Nanobody design against a viral sporulation initiation factor

The target is a viral protein annotated as a sporulation initiation factor, and the 99 residues used here may be just one domain of it. The site lies mostly toward the C-terminal end of this chain. The binder is a 113-residue nanobody (VHH), numbered sequentially along its chain rather than by an antibody scheme.

Target sequence: MEKRIREELFNLGILSNRKGYAYIVDIMSNLDSALAIDGEIKKVAEKYGKSKDSIGSAVRNAVKTANHSLEVWKNYDCLTIKGFLTTMYYRTREESANE

Starting binder: EVQLVESGGGVVQPGGSLRLSCVASRISYRFYVMAWYRQTPGNQRDWLATIFGQSNTRYADSVKGRFTVSRDNAKNTVYLQMNSLRPEDTALYYCRDLVNNYWGQGTLVTVSS

Predicted starting complex, target first:
């Protein structure tokens, strides 16, 4: 799973030297459901000794600073943190969303 | 701000086809990750298909090859084409916005002889 997440980030042009890169990898690698994103952000915040808001801001910044002209970005319709991570979940998995 | 309304349900014979529609009443600033679910009485809603971006789709194994999800972004409409319908496909069918977690009210599909 982590390999697929890193490949997606590479194709999106999200740079590995961004704090948000490592956070996205950790959030996405441990998700069992798209509905668990907020809970996983909290776990990553605890892991890094940061607030949820700090994790969210770093993710948002990594997304904002990427080159959105790249073709792969056509798959990312909603660029809120939740919209972005939900889209990445479905691009990297075949697992159904649970209620 | 977004209202989801399913339509196109009805009674059909086994082996028949139906096309369901899900209309989103407002255009947001972003594309949606949209999905179809179904529910039988006394059970949780089962995921069937997801569509995101311009043409990316995912399907549950139970419906692969029989159901096709598509969207018309100009109309804010998502479709579920259901072919080779079976009695076990009888259910209330829902569309869902997976980003904002909005549900429609459902449309009933009955497959019976």
């Amino acid at each position: 799973m982590e390999k697929r997440i890193r490949e997606e980030l590479f194709n999106l042009g999200i740079l590995s030297n961004r704090k948000g890169y490592a956070y996205i990898v950790d959030i996405m690698s441990n998700l069992d459901s798209a509905l668990a994103i907020d809970g996983e952000i909290k776990k990553v915040a605890e892991k890094y000794g940061k607030s949820k808001d700090s994790i969210g801001s770093a993710v948002r910044n990594a997304v904002k600073t990427a080159n959105h002209s790249l073709e792969v970005w056509k798959n990312y319709d909603c660029l809120t943190i939740k919209g972005f991570l939900t889209t990445m979940y479905y691009r990297t998995r075949e697992e159904s969303a649970n209620e | 701000e977004v209202q989801l309304v399913e339509s196109g349900g009805g009674v059909v014979q086994p082996g028949g086809s139906l096309r369901l529609s899900c209309v989103a009443s407002r255009i947001s600033y972003r594309f949606y990750v949209m999905a179809w679910y179904r529910q039988t009485p006394g059970n949780q809603r089962d995921w069937l298909a997801t569509i995101f971006g311009q043409s990316n789709t995912r399907y549950a194994d139970s419906v692969k090859g029989r159901f096709t999800v598509s969207r018309d972004n100009a109309k804010n409409t998502v479709y579920l084409q259901m072919n080779s319908l079976r009695p076990e496909d009888t259910a209330l069918y829902y569309c869902r916005d997976l980003v904002n977690n909005y549900w429609g009210q459902g449309t009933l599909v009955t497959v019976s002889s």

On the target, the site comprises the helical residues L35, K74, N75, G83, T86, T87 and Y90 to T92, together with the loop residues Y76 and D77 and the tail from R93 to E99. All structures and effects on binding below are computed estimates, not measurements. Mutations are always in the binder, and each trial builds on the running best, initially the starting design.

Trial 1. Y32R/G53D on the binder: predicted binding is down versus the running best. A CDR1 aromatic becomes positively charged, and a flexible CDR2 glycine becomes an acid. Neither the starting design nor this variant can be placed reliably on the target, so there are no contacts to explain the drop.

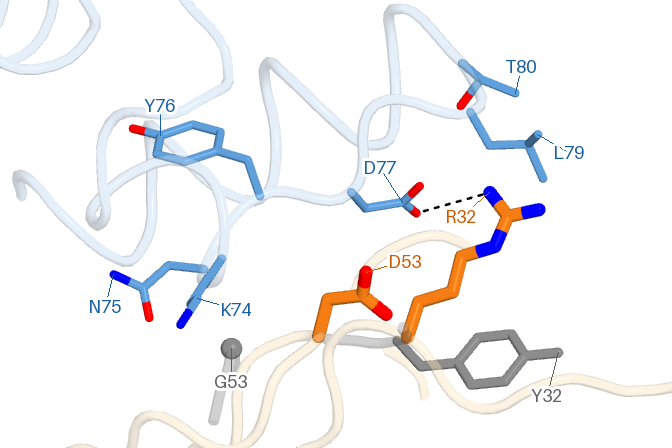
Y32R/G53D with target K74 to D77, L79 and T80, showing old side chains in gray, new ones in orange and target residues in blue. Dashes in these pictures mark polar contacts in a single prediction; a bond that most other predictions lack is treated as absent in the text.

Trial 2. Against the running best, F31N/L98M likely loses on binding. CDR1 trades a hydrophobic ring for a small amide, and CDR3 trades a branched side chain for a more flexible one. The placement remains uncertain, and the cost cannot be assigned to either mutation.

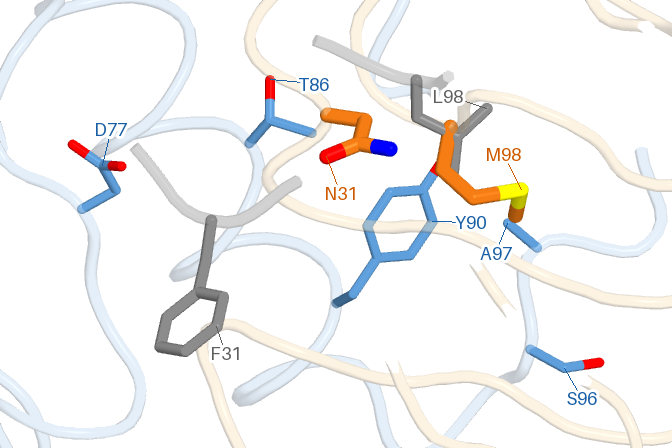
F31N/L98M with target D77, T86, Y90, S96 and A97.

Trial 3. The binder with V33M/F52D should bind the target less avidly than the running best. The side chain at CDR1 position 33 lengthens, while an acid replaces a CDR2 aromatic. Losing hydrophobic surface could matter, but there is no dependable complex in which to check.

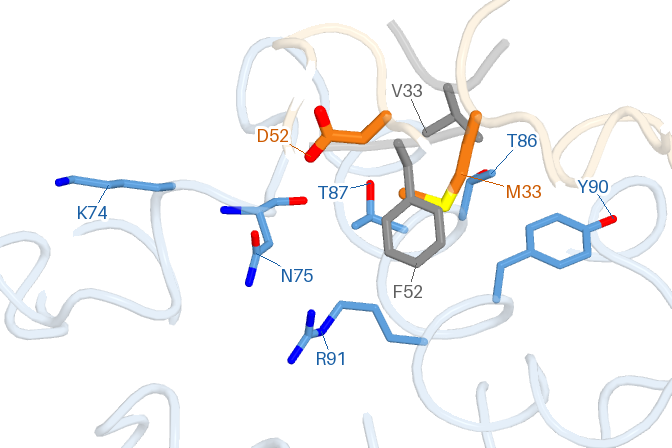
V33M/F52D with target K74, N75, T86, T87, Y90 and R91.

Trial 4. With V33Y/Q54W/R58I, predicted binding weakens. These mutations put large rings in CDR1 and CDR2 and remove a CDR2 positive charge. The added hydrophobic bulk does not give the binder a well-defined position.

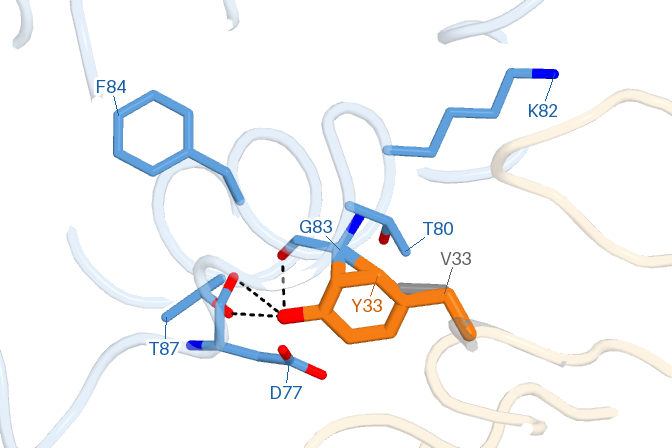
V33Y with target D77, T80, K82, G83, F84 and T87, the old binder laid onto the new pose.

Trial 5. T50V/F52S on the binder: computed binding is down versus the running best. In CDR2, position 50 loses its hydroxyl and position 52 exchanges its ring for a small polar group. The docking is again too uncertain to interpret, and the starting design remains the running best.

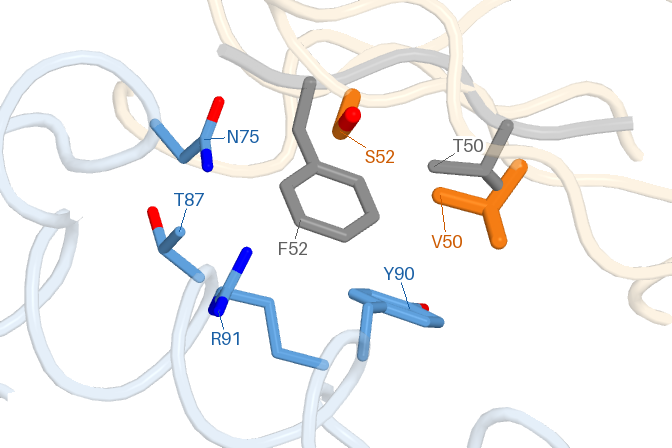
T50V/F52S with target N75, T87, Y90 and R91.

Trial 6. Against the running best, Y32K/N101E likely wins on binding by a wide margin. The binder now settles into a credible pose, with K32 in CDR1 resting against target D77 and E101 in CDR3 grazing target L35. Lysine plausibly suits an acidic neighbor, although no salt bridge is seen. Arginine at position 32 did not help in trial 1, but it came with a different partner mutation, and nothing separates the contributions of K32 and E101. Both are carried forward.

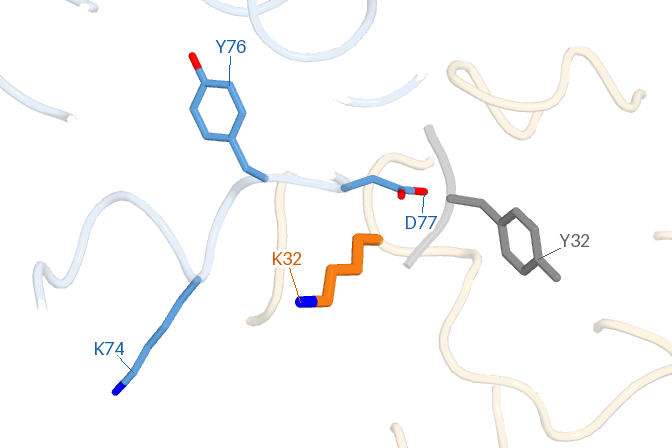
Y32K with target K74, Y76 and D77.

Trial 7. The binder with N56S/R58K should bind the target more avidly than the running best. In CDR2, S56 keeps the asparagine's contact with target N75 and its hydrogen bond to target R91. K58, like the arginine, lies against target R91 and hydrogen bonds to the backbone of target Y90, R91 and R93. Its close like-charge pairing with target R91 disappears, though another appears with target R4. In the framework, Y37 and Q44 now meet target E99 and R45 makes a backbone hydrogen bond with it, while W47 loses a hydrogen bond to target S96. The slimmer side chains may let the binder seat better. Both mutations are kept.

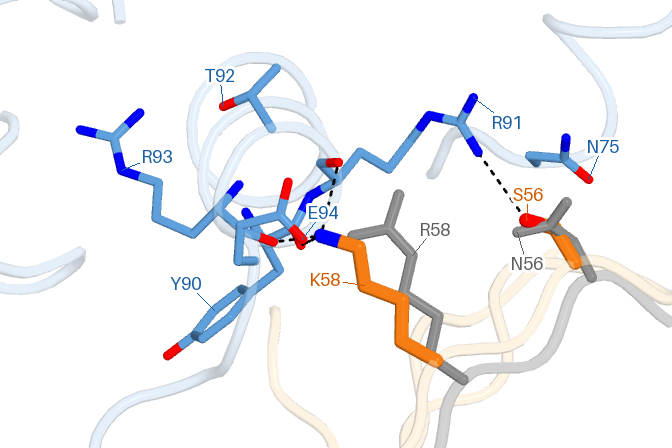
N56S/R58K with target N75 and Y90 to E94.

Trial 8. With R30G/S56Q, modelled binding weakens. CDR1 position 30 swaps a faint contact with target L79 for one with target D77, and binder Y29 comes to rest on target L79. Q56 hydrogen bonds to target N75 but gives up the bond to target R91, and binder Y37 and R45 lose their hold on target E99. Glutamine may be too long for the place that serine and asparagine occupy.

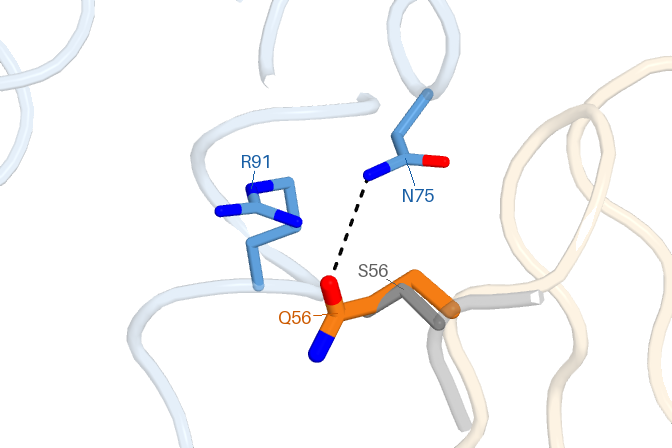
S56Q with target N75 and R91.

Trial 9. S56L/L98A on the binder: predicted binding is sharply down versus the running best. Leucine cannot make the serine's hydrogen bond to target R91, and alanine removes most of the CDR3 side chain that lay against target Y90. The complex is no longer well defined, and either loss could be responsible.

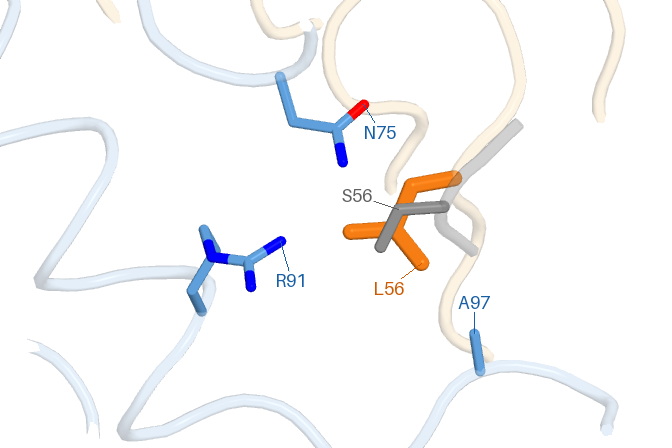
S56L with target N75, R91 and A97.

Trial 10. Against the running best, R30F/V99T likely loses on binding. F30 finds no lasting contact where arginine brushed target L79. In CDR3, T99 retains the valine's contacts with target D77 and T86, adds target G83 and hydrogen bonds to target D77, while binder Q44 leaves target E99. The new bond may not repay the cost of taking a hydroxyl out of water, or the fault may lie with F30.

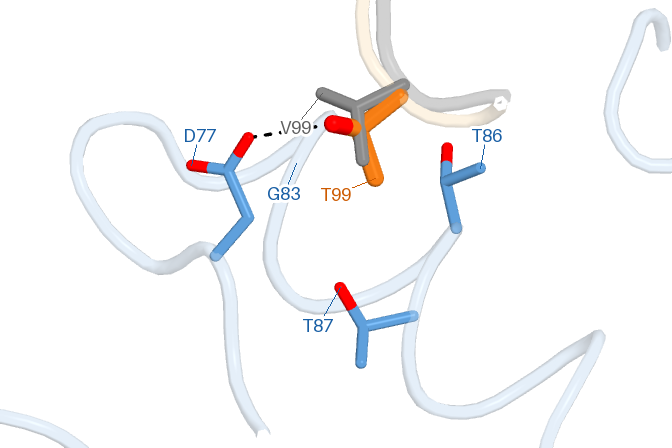
V99T with target D77, G83, T86 and T87.

Trial 11. The binder with F52S/E101Y should bind the target far less avidly than the running best. F52 sat against target N75, Y90 and R91, whereas E101 only skimmed target L35. The variant has no reliable placement. Removing the well-engaged ring is the likelier cause, since serine cannot cover the same surface, but the mutations are not separated.

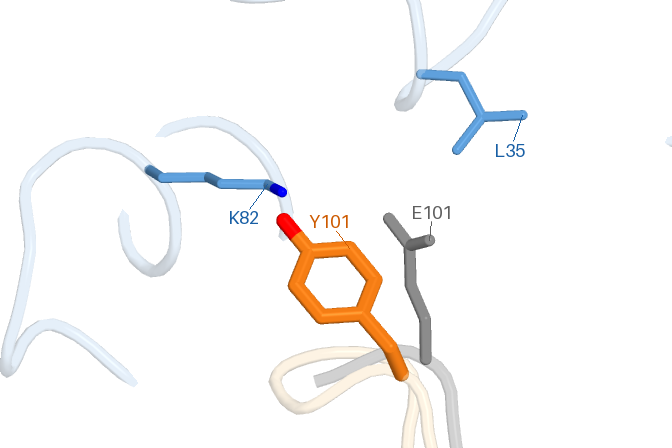
E101Y with target L35 and K82, the variant laid onto the earlier design's pose.

Trial 12. With Q54E/S55N/R96K, predicted binding improves. In CDR2, E54 stays in light contact with target K74 and N75, and N55 just reaches target N75, where serine had no steady partner. In CDR3, K96 preserves the arginine's salt bridge to target E99, and framework Y37 gains a hydrogen bond to that same glutamate. A better-held tail and an acid near target K74 could both contribute. All three mutations join the running best.

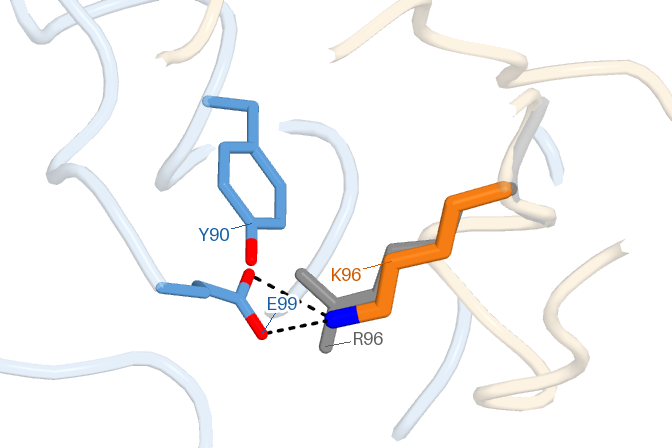
R96K with target Y90 and E99.

Trial 13. Y29G/T50S on the binder: computed binding is far down versus the running best. CDR1 position 29 has no steady target contact before or after. S50 hydrogen bonds to target E95, where threonine only brushed target S96, and binder N55 and S56 gain backbone hydrogen bonds to target N75. However, binder Q44, W47 and V99 lose their packing against target E99, S96 and D77, respectively. The new bonds apparently do not make up for the looser fit, and glycine may also make CDR1 too flexible.

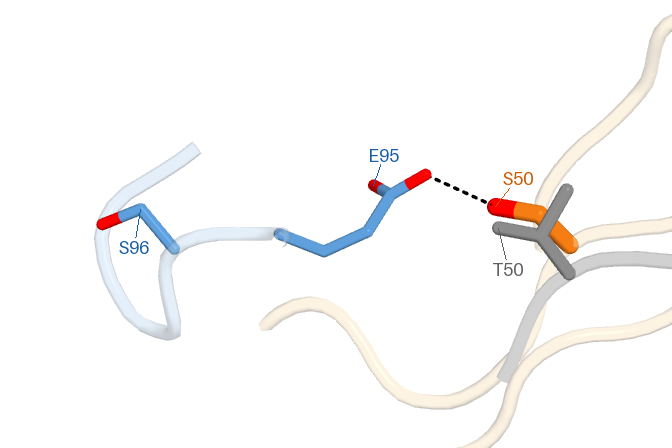
T50S with target E95 and S96.

Trial 14. Against the running best, Y29H/S56A likely loses heavily on binding. H29, like the tyrosine, makes no lasting target contact. Without the serine hydroxyl, A56 has no hydrogen bond to target R91 and only grazes that residue and target N75. Binder Y37 and Q44 also let go of target E99. Together with the glutamine and leucine variants, this suggests that position 56 needs a short polar side chain, though it never changes alone.

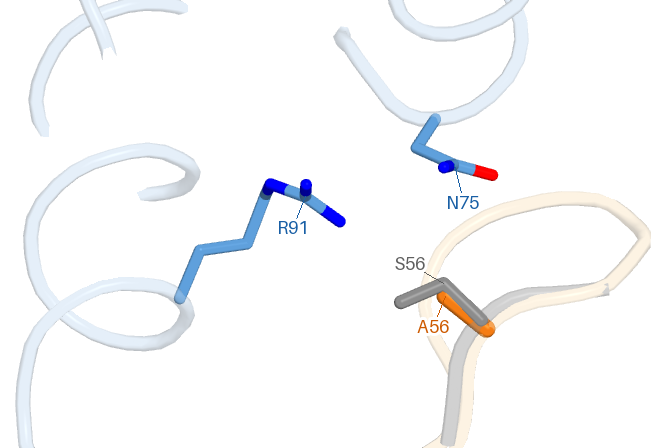
S56A with target N75 and R91.

Trial 15. The binder with N55G/E101K should bind the target much less avidly than the running best. K101 lies more fully against target L35 than the glutamate did, but G55 loses its slight contact with target N75, and neighboring S56 detaches from target N75 and R91. Glycine may loosen the CDR2 turn that presents S56. The charge reversal at position 101 could also contribute.

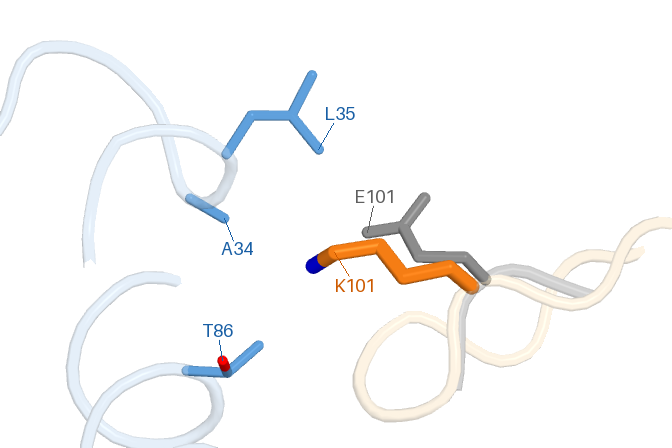
E101K with target A34, L35 and T86.

Trial 16. With Y29P/F52Y, modelled binding weakens greatly. P29 has no steady target partner, and the binder adopts a different pose. Y52 hydrogen bonds to target T80 and rests on target G83, away from the phenylalanine's place by target N75, Y90 and R91. That spot may not accommodate an extra hydroxyl, or proline may distort CDR1.

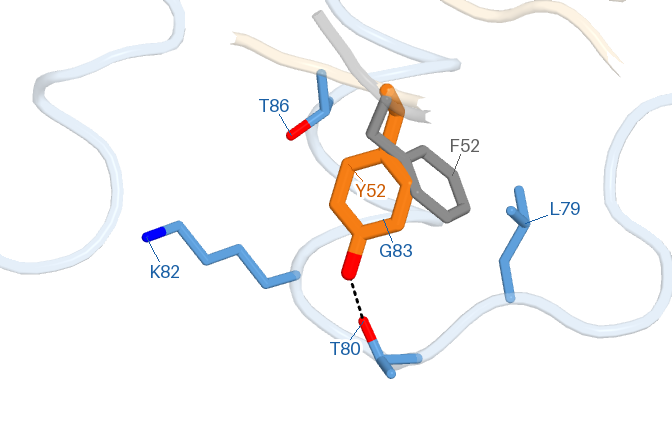
F52Y with target L79, T80, K82, G83 and T86, the old binder laid onto the new pose.

Trial 17. Y29L/F52V on the binder: predicted binding is steeply down versus the running best. No trustworthy complex emerges. Valine is hydrophobic but probably too small to span target N75, Y90 and R91 as phenylalanine does. Every replacement of Y29 also accompanies a large loss, which its contacts do not explain; it may support the shape of CDR1, or its partner mutations may be to blame.

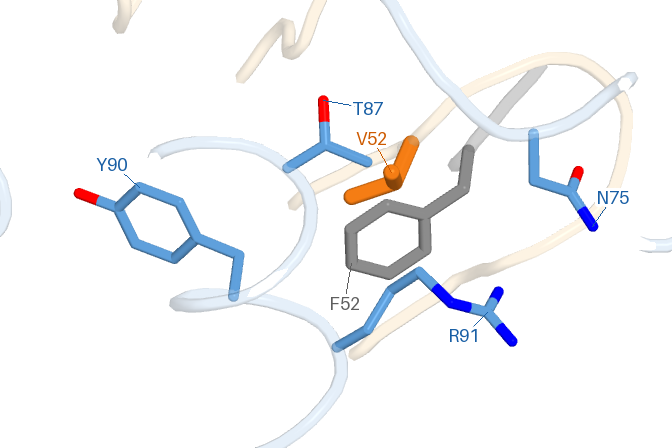
F52V with target N75, T87, Y90 and R91.

Trial 18. Against the running best, E54G/K58R/K96R likely loses on binding by a large margin. G54 gains backbone hydrogen bonds to target K74 and N75, and binder F52 reaches target T87. R58 keeps the bonds to the target backbone but no longer lies against target R91. R96 has only glancing contacts with target Y90, A97 and E99 in place of the salt bridge, and binder Y37 and Q44 lose target E99 too. Arginine formed that bridge in an earlier design, so the weakened grip on the tail probably reflects the combination.

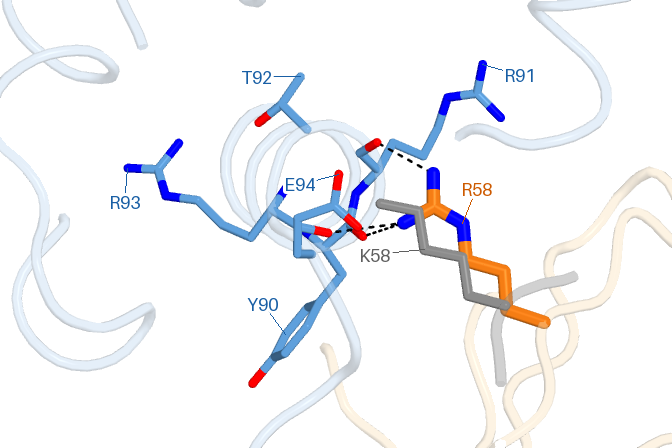
K58R with target Y90 to E94.

The best design overall comes from trial 12 and carries Y32K/Q54E/S55N/N56S/R58K/R96K/N101E. It is predicted to bind far better than the start, with moderate confidence in the modelled interface.

Final binder: EVQLVESGGGVVQPGGSLRLSCVASRISYRFKVMAWYRQTPGNQRDWLATIFGENSTKYADSVKGRFTVSRDNAKNTVYLQMNSLRPEDTALYYCKDLVNEYWGQGTLVTVSS

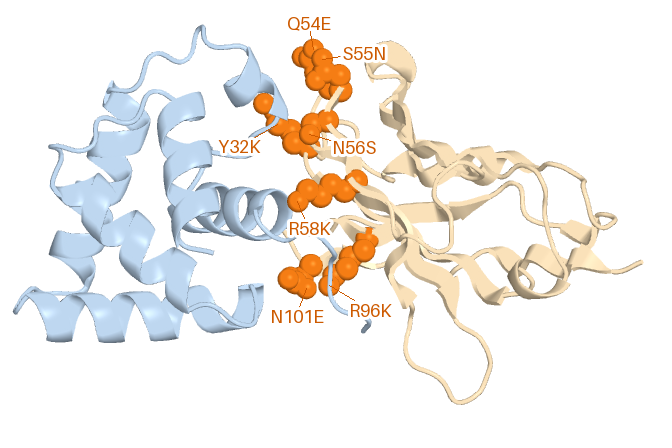
The whole final complex, with the target in pale blue, the binder in pale orange and side chains that differ from the start as orange spheres.

The predictions favor a binder that covers the surface around target Y90 and R91 while holding the acidic tail. In CDR2, that means phenylalanine at 52 against target N75, Y90 and R91, a short polar residue such as serine at 56 to bond with target R91, and lysine at 58 to reach the target backbone. Nonpolar V33, L98 and V99 on the binder cover target T87, Y90 and the D77/G83/T86 patch, respectively, and binder K32 sits against target D77.

At the tail, the predictions favor a positive charge, best modelled as lysine, at binder position 96 opposite target E99. The framework matters here as well: Y37, Q44, R45 and W103 gather around target E99, D46 and W47 hold target N98, and W47 also lies along target E95 and S96.

The changes to avoid, with the caveat that none is tested alone, are replacing binder F52 or Y29, making position 56 long or nonpolar, putting glycine at 54 or 55, and swapping E101 for lysine or tyrosine. A new hydrogen bond is generally a poor trade in these predictions when it comes with lost packing or a looser hold on target E99.